Student: This site on an acyl-CoA thioesterase from an uncultured Pseudoteredinibacter species mixes hydrophobic side chains with acids, bases and histidines. How does a nanobody cover the greasy parts while satisfying the polar ones?

The target: MHQIPILPRSSETNSGGHIGATALSVWFEEGCQAFIVHILPGFDFNYFMARTEQNFLREIFHGTEVSVRNYVHKIGNSSVSIGHQVWQNDQLCSEAISVVVYVSRESNKPAPLPDFVRETLQKHLKPEESDN

The starting nanobody: QVQLQESGGGLVQAGGSLRLSCATSTHLNGIAYVAWFRQAPGKEREFVAVLFPRTGYTDYANSVKNRFTISRDNAKNTVYLQMNSLKPEDTAVYYCAAKGPRPNTGFRTVQINWGQGTQVTVSS

Tutor: Take it one trial at a time, comparing each variant with the incumbent, the best design so far. Every structure and outcome here is computed, and none is measured. Substitutions are always in the binder, whose numbering is sequential rather than an antibody scheme.

Student: Is Y57R+P101N predicted to enhance affinity, harm it or be neutral?

Tutor: Enhance it, so this becomes the incumbent. In CDR2, Y57 lies against target I4, P5 and A34. With the pose shifted, arginine rests on target I6, hydrogen-bonds to the L7 backbone and forms a salt bridge with E12, despite nearby R9. Position 101 in CDR3 makes no lasting contact either way. The new polar pairings may help, but neither substitution is isolated.

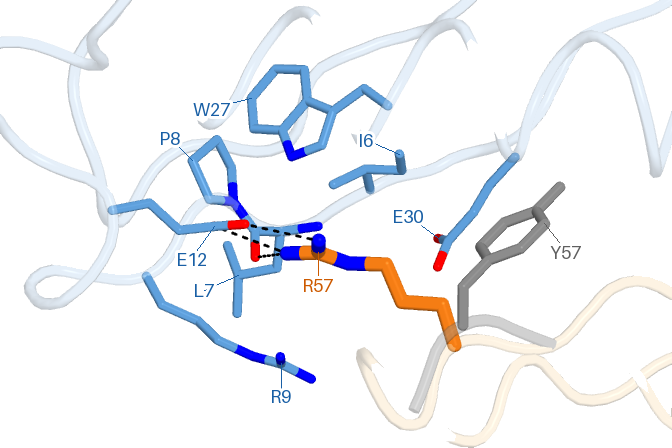
Y57R near target I6, L7, R9 and E12, with the old binder overlaid on the new pose, the old side chain gray, the new orange and target residues blue. Only one of the repeated predictions is pictured each time, with dashes for its possible hydrogen bonds; the text follows the consensus of the predictions, so the two can differ.

Student: Does K99Q make a better, worse or equivalent binder?

Tutor: Equivalent, by prediction, so the incumbent stays. This CDR3 lysine only grazes target F45 and Y47, and glutamine only grazes Q33. There seems little to lose in this pose.

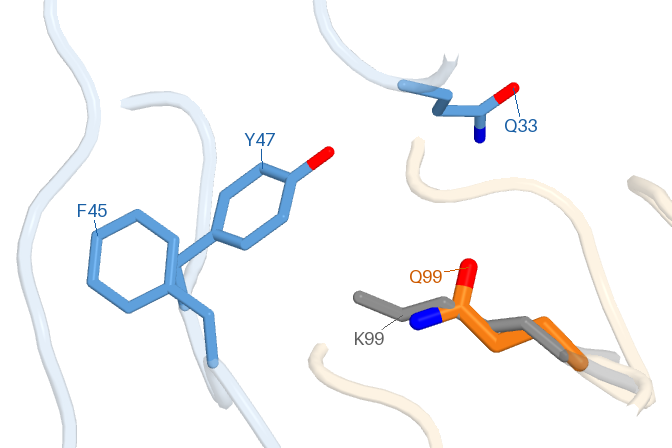
K99Q with target Q33, F45 and Y47.

Student: Is the expected effect of Y33N on affinity positive, negative or null?

Tutor: Strongly negative. The CDR1 tyrosine lies against target Q33 and V37. Asparagine hydrogen-bonds to Q33 but leaves V37, and binder R57 loses its backbone bond. A small amide probably cannot replace the ring's broad surface.

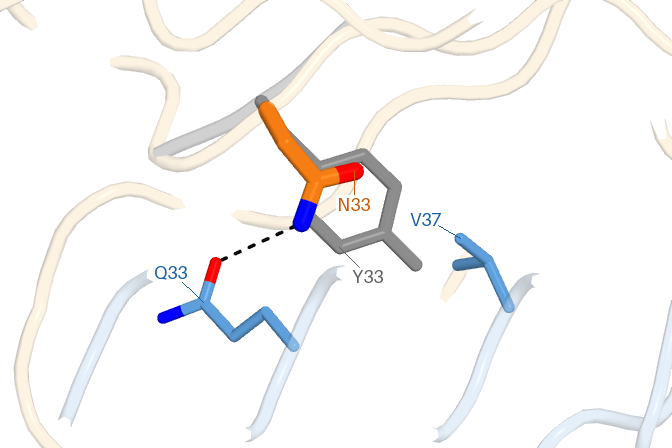
Y33N with target Q33 and V37.

Student: Is R54G+R108Y a stronger binder than the incumbent?

Tutor: No, it is predicted to be far weaker. R54 in CDR2 touches target V26 and pairs with E29, and glycine does neither. R108 in CDR3 merely brushes target F48, and tyrosine finds no partner. I suspect position 54, where more is lost, though both change together.

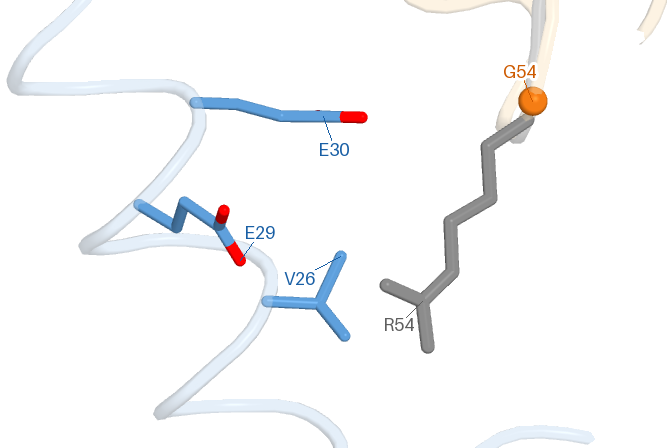
R54G with target V26, E29 and E30.

Student: Does Y33L+K99N hold the target more tightly?

Tutor: Seemingly not; its modelled grip loosens greatly. Leucine hardly reaches target Q33 and V37, and N99 gives up the lysine's faint contacts. Since position 99 tolerates glutamine, the missing ring is the likelier cause. Hydrophobicity alone may not suffice at 33.

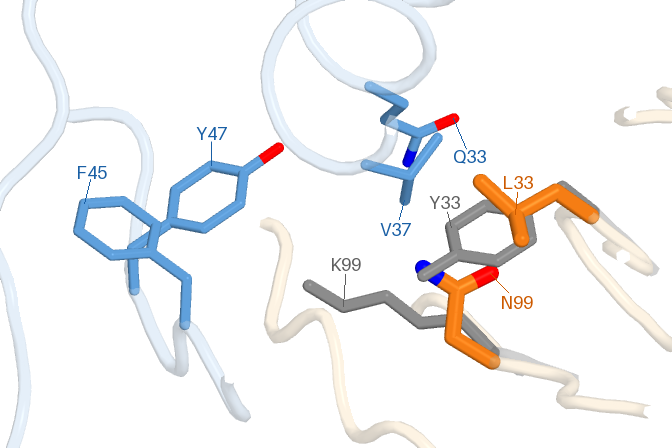
Y33L+K99N with target Q33, V37, F45 and Y47.

Student: Suppose I'm considering ordering F107P+T109V. Does it bind better or worse?

Tutor: Neither, the prediction is about the same. In CDR3, proline retains little of the phenylalanine's packing against target F48 and P110. Valine stays against target N46 and V103 but loses threonine's hydrogen bond to N46. This stretch appears forgiving.

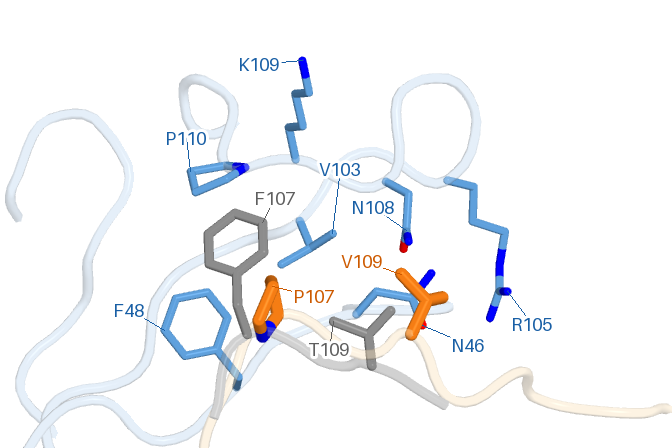
F107P+T109V with target N46, F48, V103 and P110.

Student: How would you classify R54L+R102N?

Tutor: Detrimental to predicted affinity. Leucine gives up the arginine's contacts with target V26 and E29. In CDR3, N102 loses R102's hydrogen bond to the target Y47 backbone and its packing on F48. Either loss could be responsible.

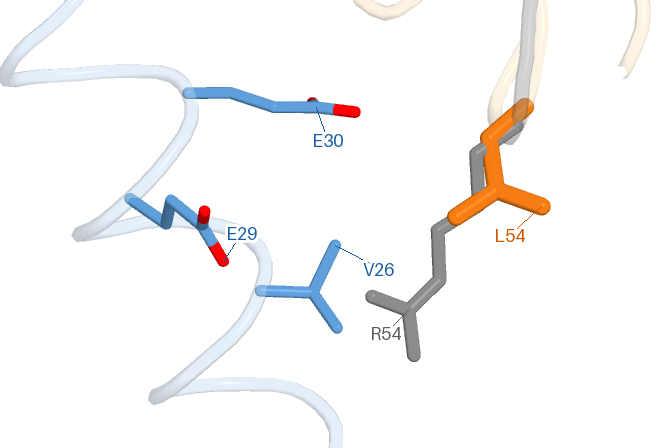
R54L with target V26, E29 and E30.

Student: And R57I+Q111R: better, worse or equivalent?

Tutor: A better binder in the model, and the new incumbent. Isoleucine keeps the contact with target I6, shedding the bonds to L7 and E12 but also the like charge beside R9. In CDR3, R111 lies against target R105 as glutamine does, now with a like charge. Binder D59 gains target I4, and binder T109 gains a hydrogen bond to R105. Credit cannot be divided, but the salt bridge at 57 looks dispensable.

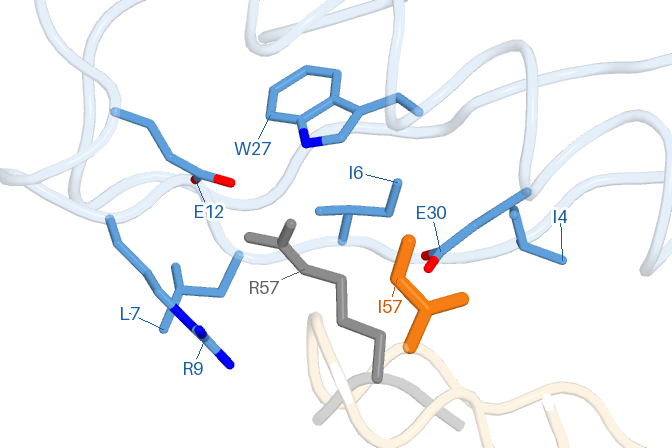
R57I with target I4, I6, L7, R9 and E12.

Student: Is F52V positive, negative or null for affinity?

Tutor: Heavily negative, as computed. The CDR2 phenylalanine spans target E30, Q33 and A34 on the helix, while valine reaches only E30. Binder framework F37 also loses target V37, although binder V50 gains it. Valine may be too short for this space.

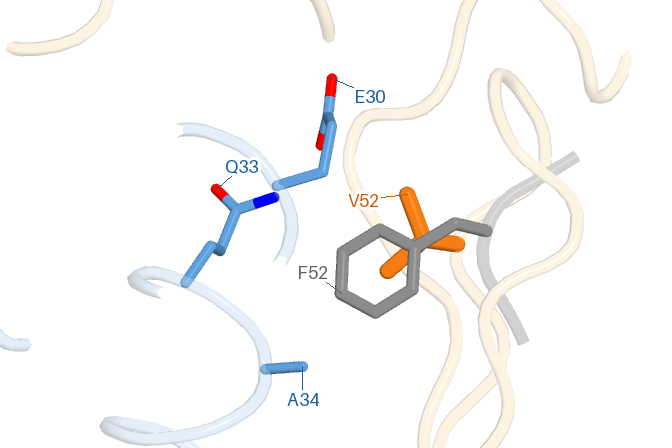
F52V with target E30, Q33 and A34.

Student: Is T55N+D59T stronger than the incumbent?

Tutor: No, it is expected to be much weaker. In CDR2, T55 hydrogen-bonds to target E30 and makes a backbone hydrogen bond with R9, whereas asparagine only skims the area. D59 hydrogen-bonds to target H2 and H38, and threonine engages neither. The pose shifts, and binder F37 and F47 both leave target V37. Either substitution could be unseating the binder.

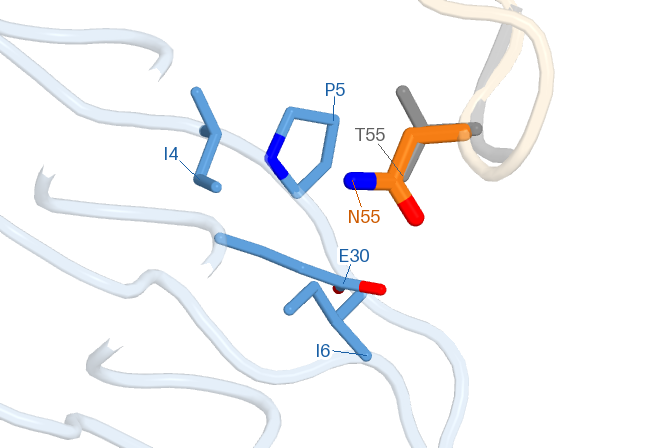
T55N with target I4, P5, I6 and E30, the old binder overlaid on the new pose.

Student: Does F52L grip more tightly?

Tutor: Seemingly yes, by prediction, and it becomes the incumbent. Leucine keeps target E30 and releases Q33 and A34. Around it, binder V50 gains target V37, binder R54 gains E30 and binder I57 gains I4. Valine has the same direct contact and shares some of those gains, so contacts alone do not explain the contrast. Perhaps leucine's extra length fills the space while letting its neighbours settle.

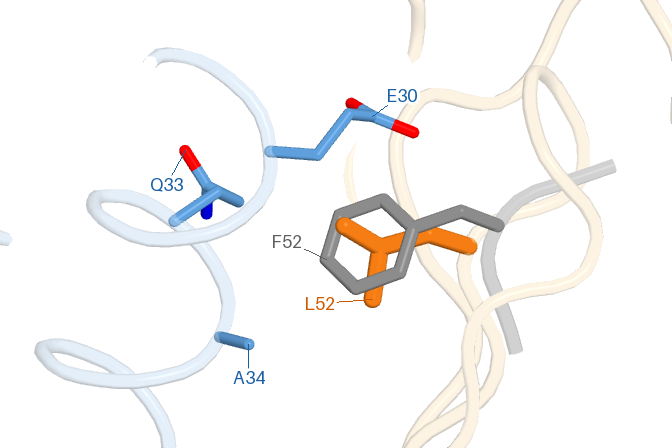
F52L with target E30, Q33 and A34.

Student: If I order D59E, should I expect better or worse binding?

Tutor: Worse; predicted binding drops sharply. Glutamate keeps the charge and the hydrogen bonds to target H2 and H38, and its packing moves from I4 to H38. That hardly accounts for such a fall. The extra methylene may spoil a close fit.

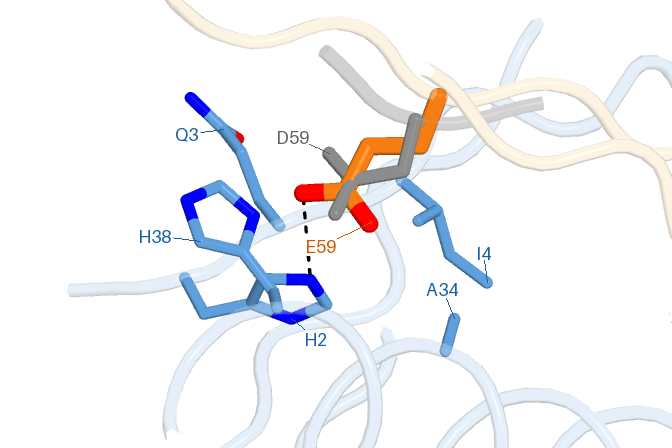
D59E with target H2, I4 and H38.

Student: Is R108Y+T109S enhancing, neutral or detrimental?

Tutor: Neutral in the model. Binder R108 rests against target N108, while tyrosine just brushes N46. Serine keeps threonine's hydroxyl and still hydrogen-bonds to target N46 and R105. Tolerance of R108Y here also points toward R54G as the cause of the earlier loss.

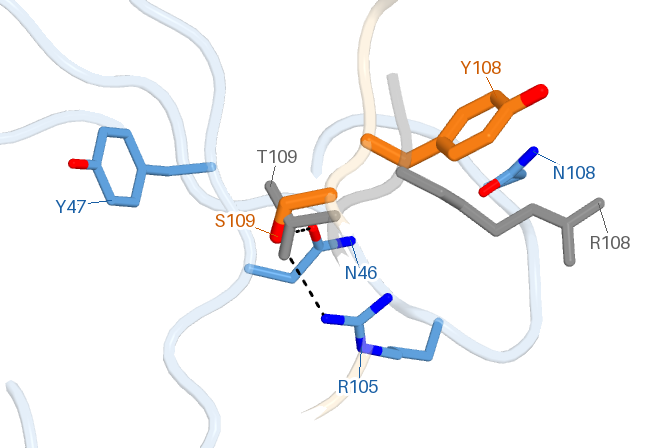
R108Y+T109S with target N46, R105 and N108.

Student: How do you rate R54Y+T58F as a binder?

Tutor: Predicted to be worse. Tyrosine still touches target V26 but loses E30 and the salt bridge to E29. Phenylalanine at 58, also in CDR2, turns a glancing contact with target P5 into real packing. If that helps, it apparently fails to make up for the arginine.

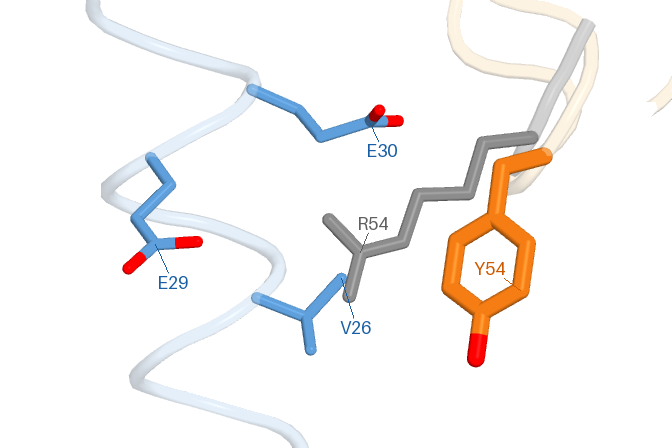
R54Y with target V26, E29 and E30.

Student: Which way does T55N+F107M move affinity?

Tutor: The computed effect is null. Asparagine preserves threonine's hydrogen bond and packing with target E30, and methionine takes over from phenylalanine against F48. That casts suspicion on D59T in the earlier pair, albeit in a different background. Binder R54 also loses its salt bridge to target E29 without evident cost, so that bridge may not be all the arginine offers.

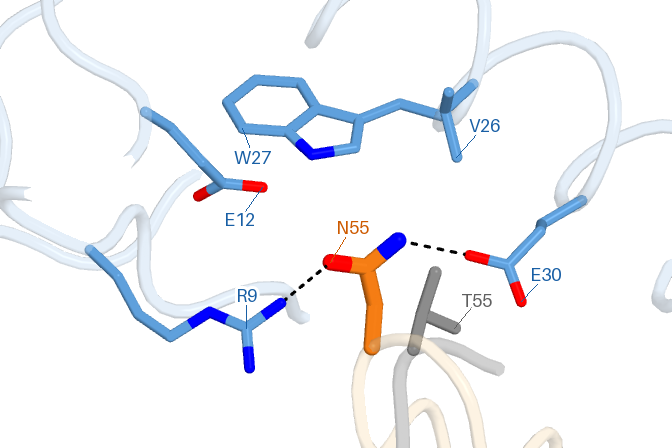
T55N with target R9, V26, W27 and E30.

Student: Is D59Y a stronger binder?

Tutor: No, far weaker by prediction. Tyrosine lies against target H2, I4 and H38 but loses aspartate's hydrogen bonds to the histidines. Binder F37 and V50 come off target V37, and binder F47 leaves H38. The bulky ring probably disturbs the neighbouring packing.

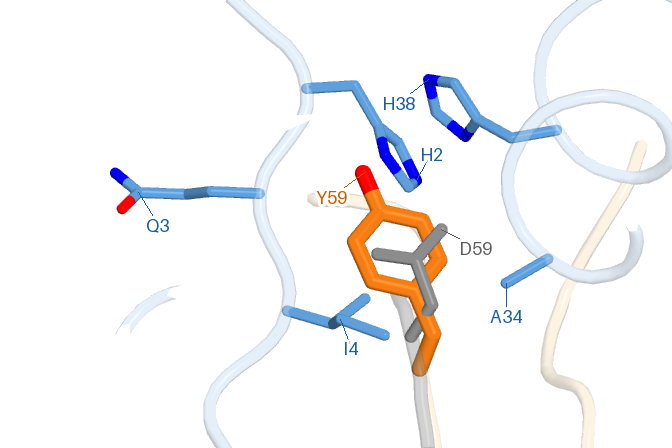
D59Y with target H2, I4 and H38.

Student: Does I112L hold on more tightly?

Tutor: Seemingly not; its modelled grip stays similar, and the incumbent stands. At the end of CDR3, leucine keeps isoleucine's contact with target D44, adds a backbone hydrogen bond there and reaches G42. Extra contacts need not improve a design.

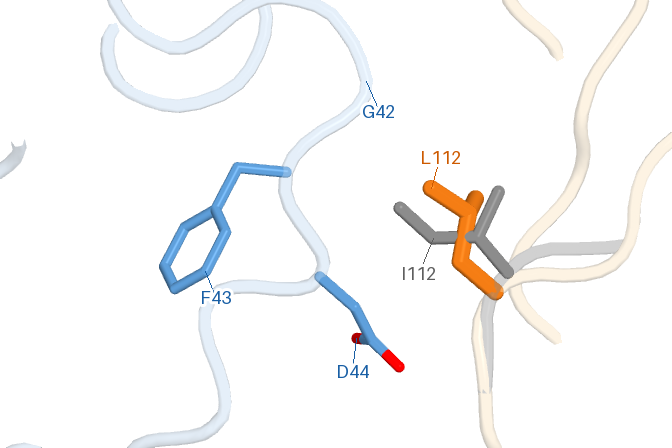
I112L with target G42, F43 and D44.

Student: Which design comes out best overall?

Tutor: The one carrying F52L+Y57I+P101N+Q111R, which is predicted to bind far better than the start, with a confidently modelled interface.

Its sequence: QVQLQESGGGLVQAGGSLRLSCATSTHLNGIAYVAWFRQAPGKEREFVAVLLPRTGITDYANSVKNRFTISRDNAKNTVYLQMNSLKPEDTAVYYCAAKGNRPNTGFRTVRINWGQGTQVTVSS

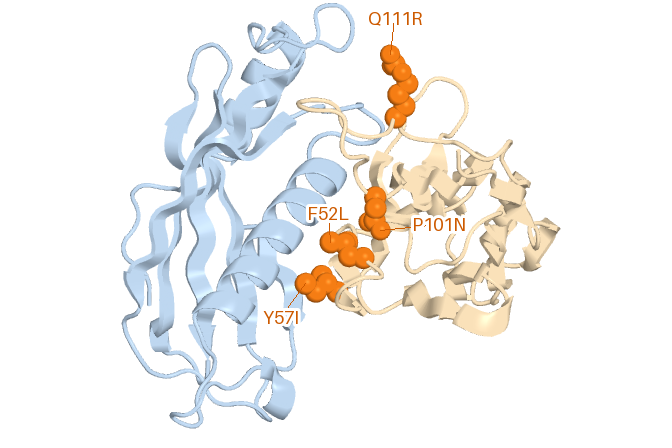
The final complex, with the target pale blue, the binder pale orange and side chains that differ from the start as orange spheres.

Student: So what does this target want from a binder?

Tutor: The predictions favor hydrophobic cover over target V37, supplied by binder Y33, F37, F47 and V50. Keep the ring at 33, since smaller replacements fare badly. Against target E30, they favor leucine at binder 52 over phenylalanine, and especially over valine, with a small hydrogen-bonding side chain at 55. Isoleucine at 57 suits target I4 and I6, though it arrives alongside another substitution.

They also favor a short acid, aspartate, at binder 59 to meet target H2 and H38; avoid lengthening it or adding a ring. Arginine is the safest choice at binder 54, beside target V26, E29 and E30, although every replacement comes paired with another change. CDR3 meets target D44, N46, F48 and R105, and its positions 99, 107, 108, 109 and 112 tolerate some variety. The predictions favor preserving the close fit of CDR1 and CDR2 over simply adding bulk or contacts.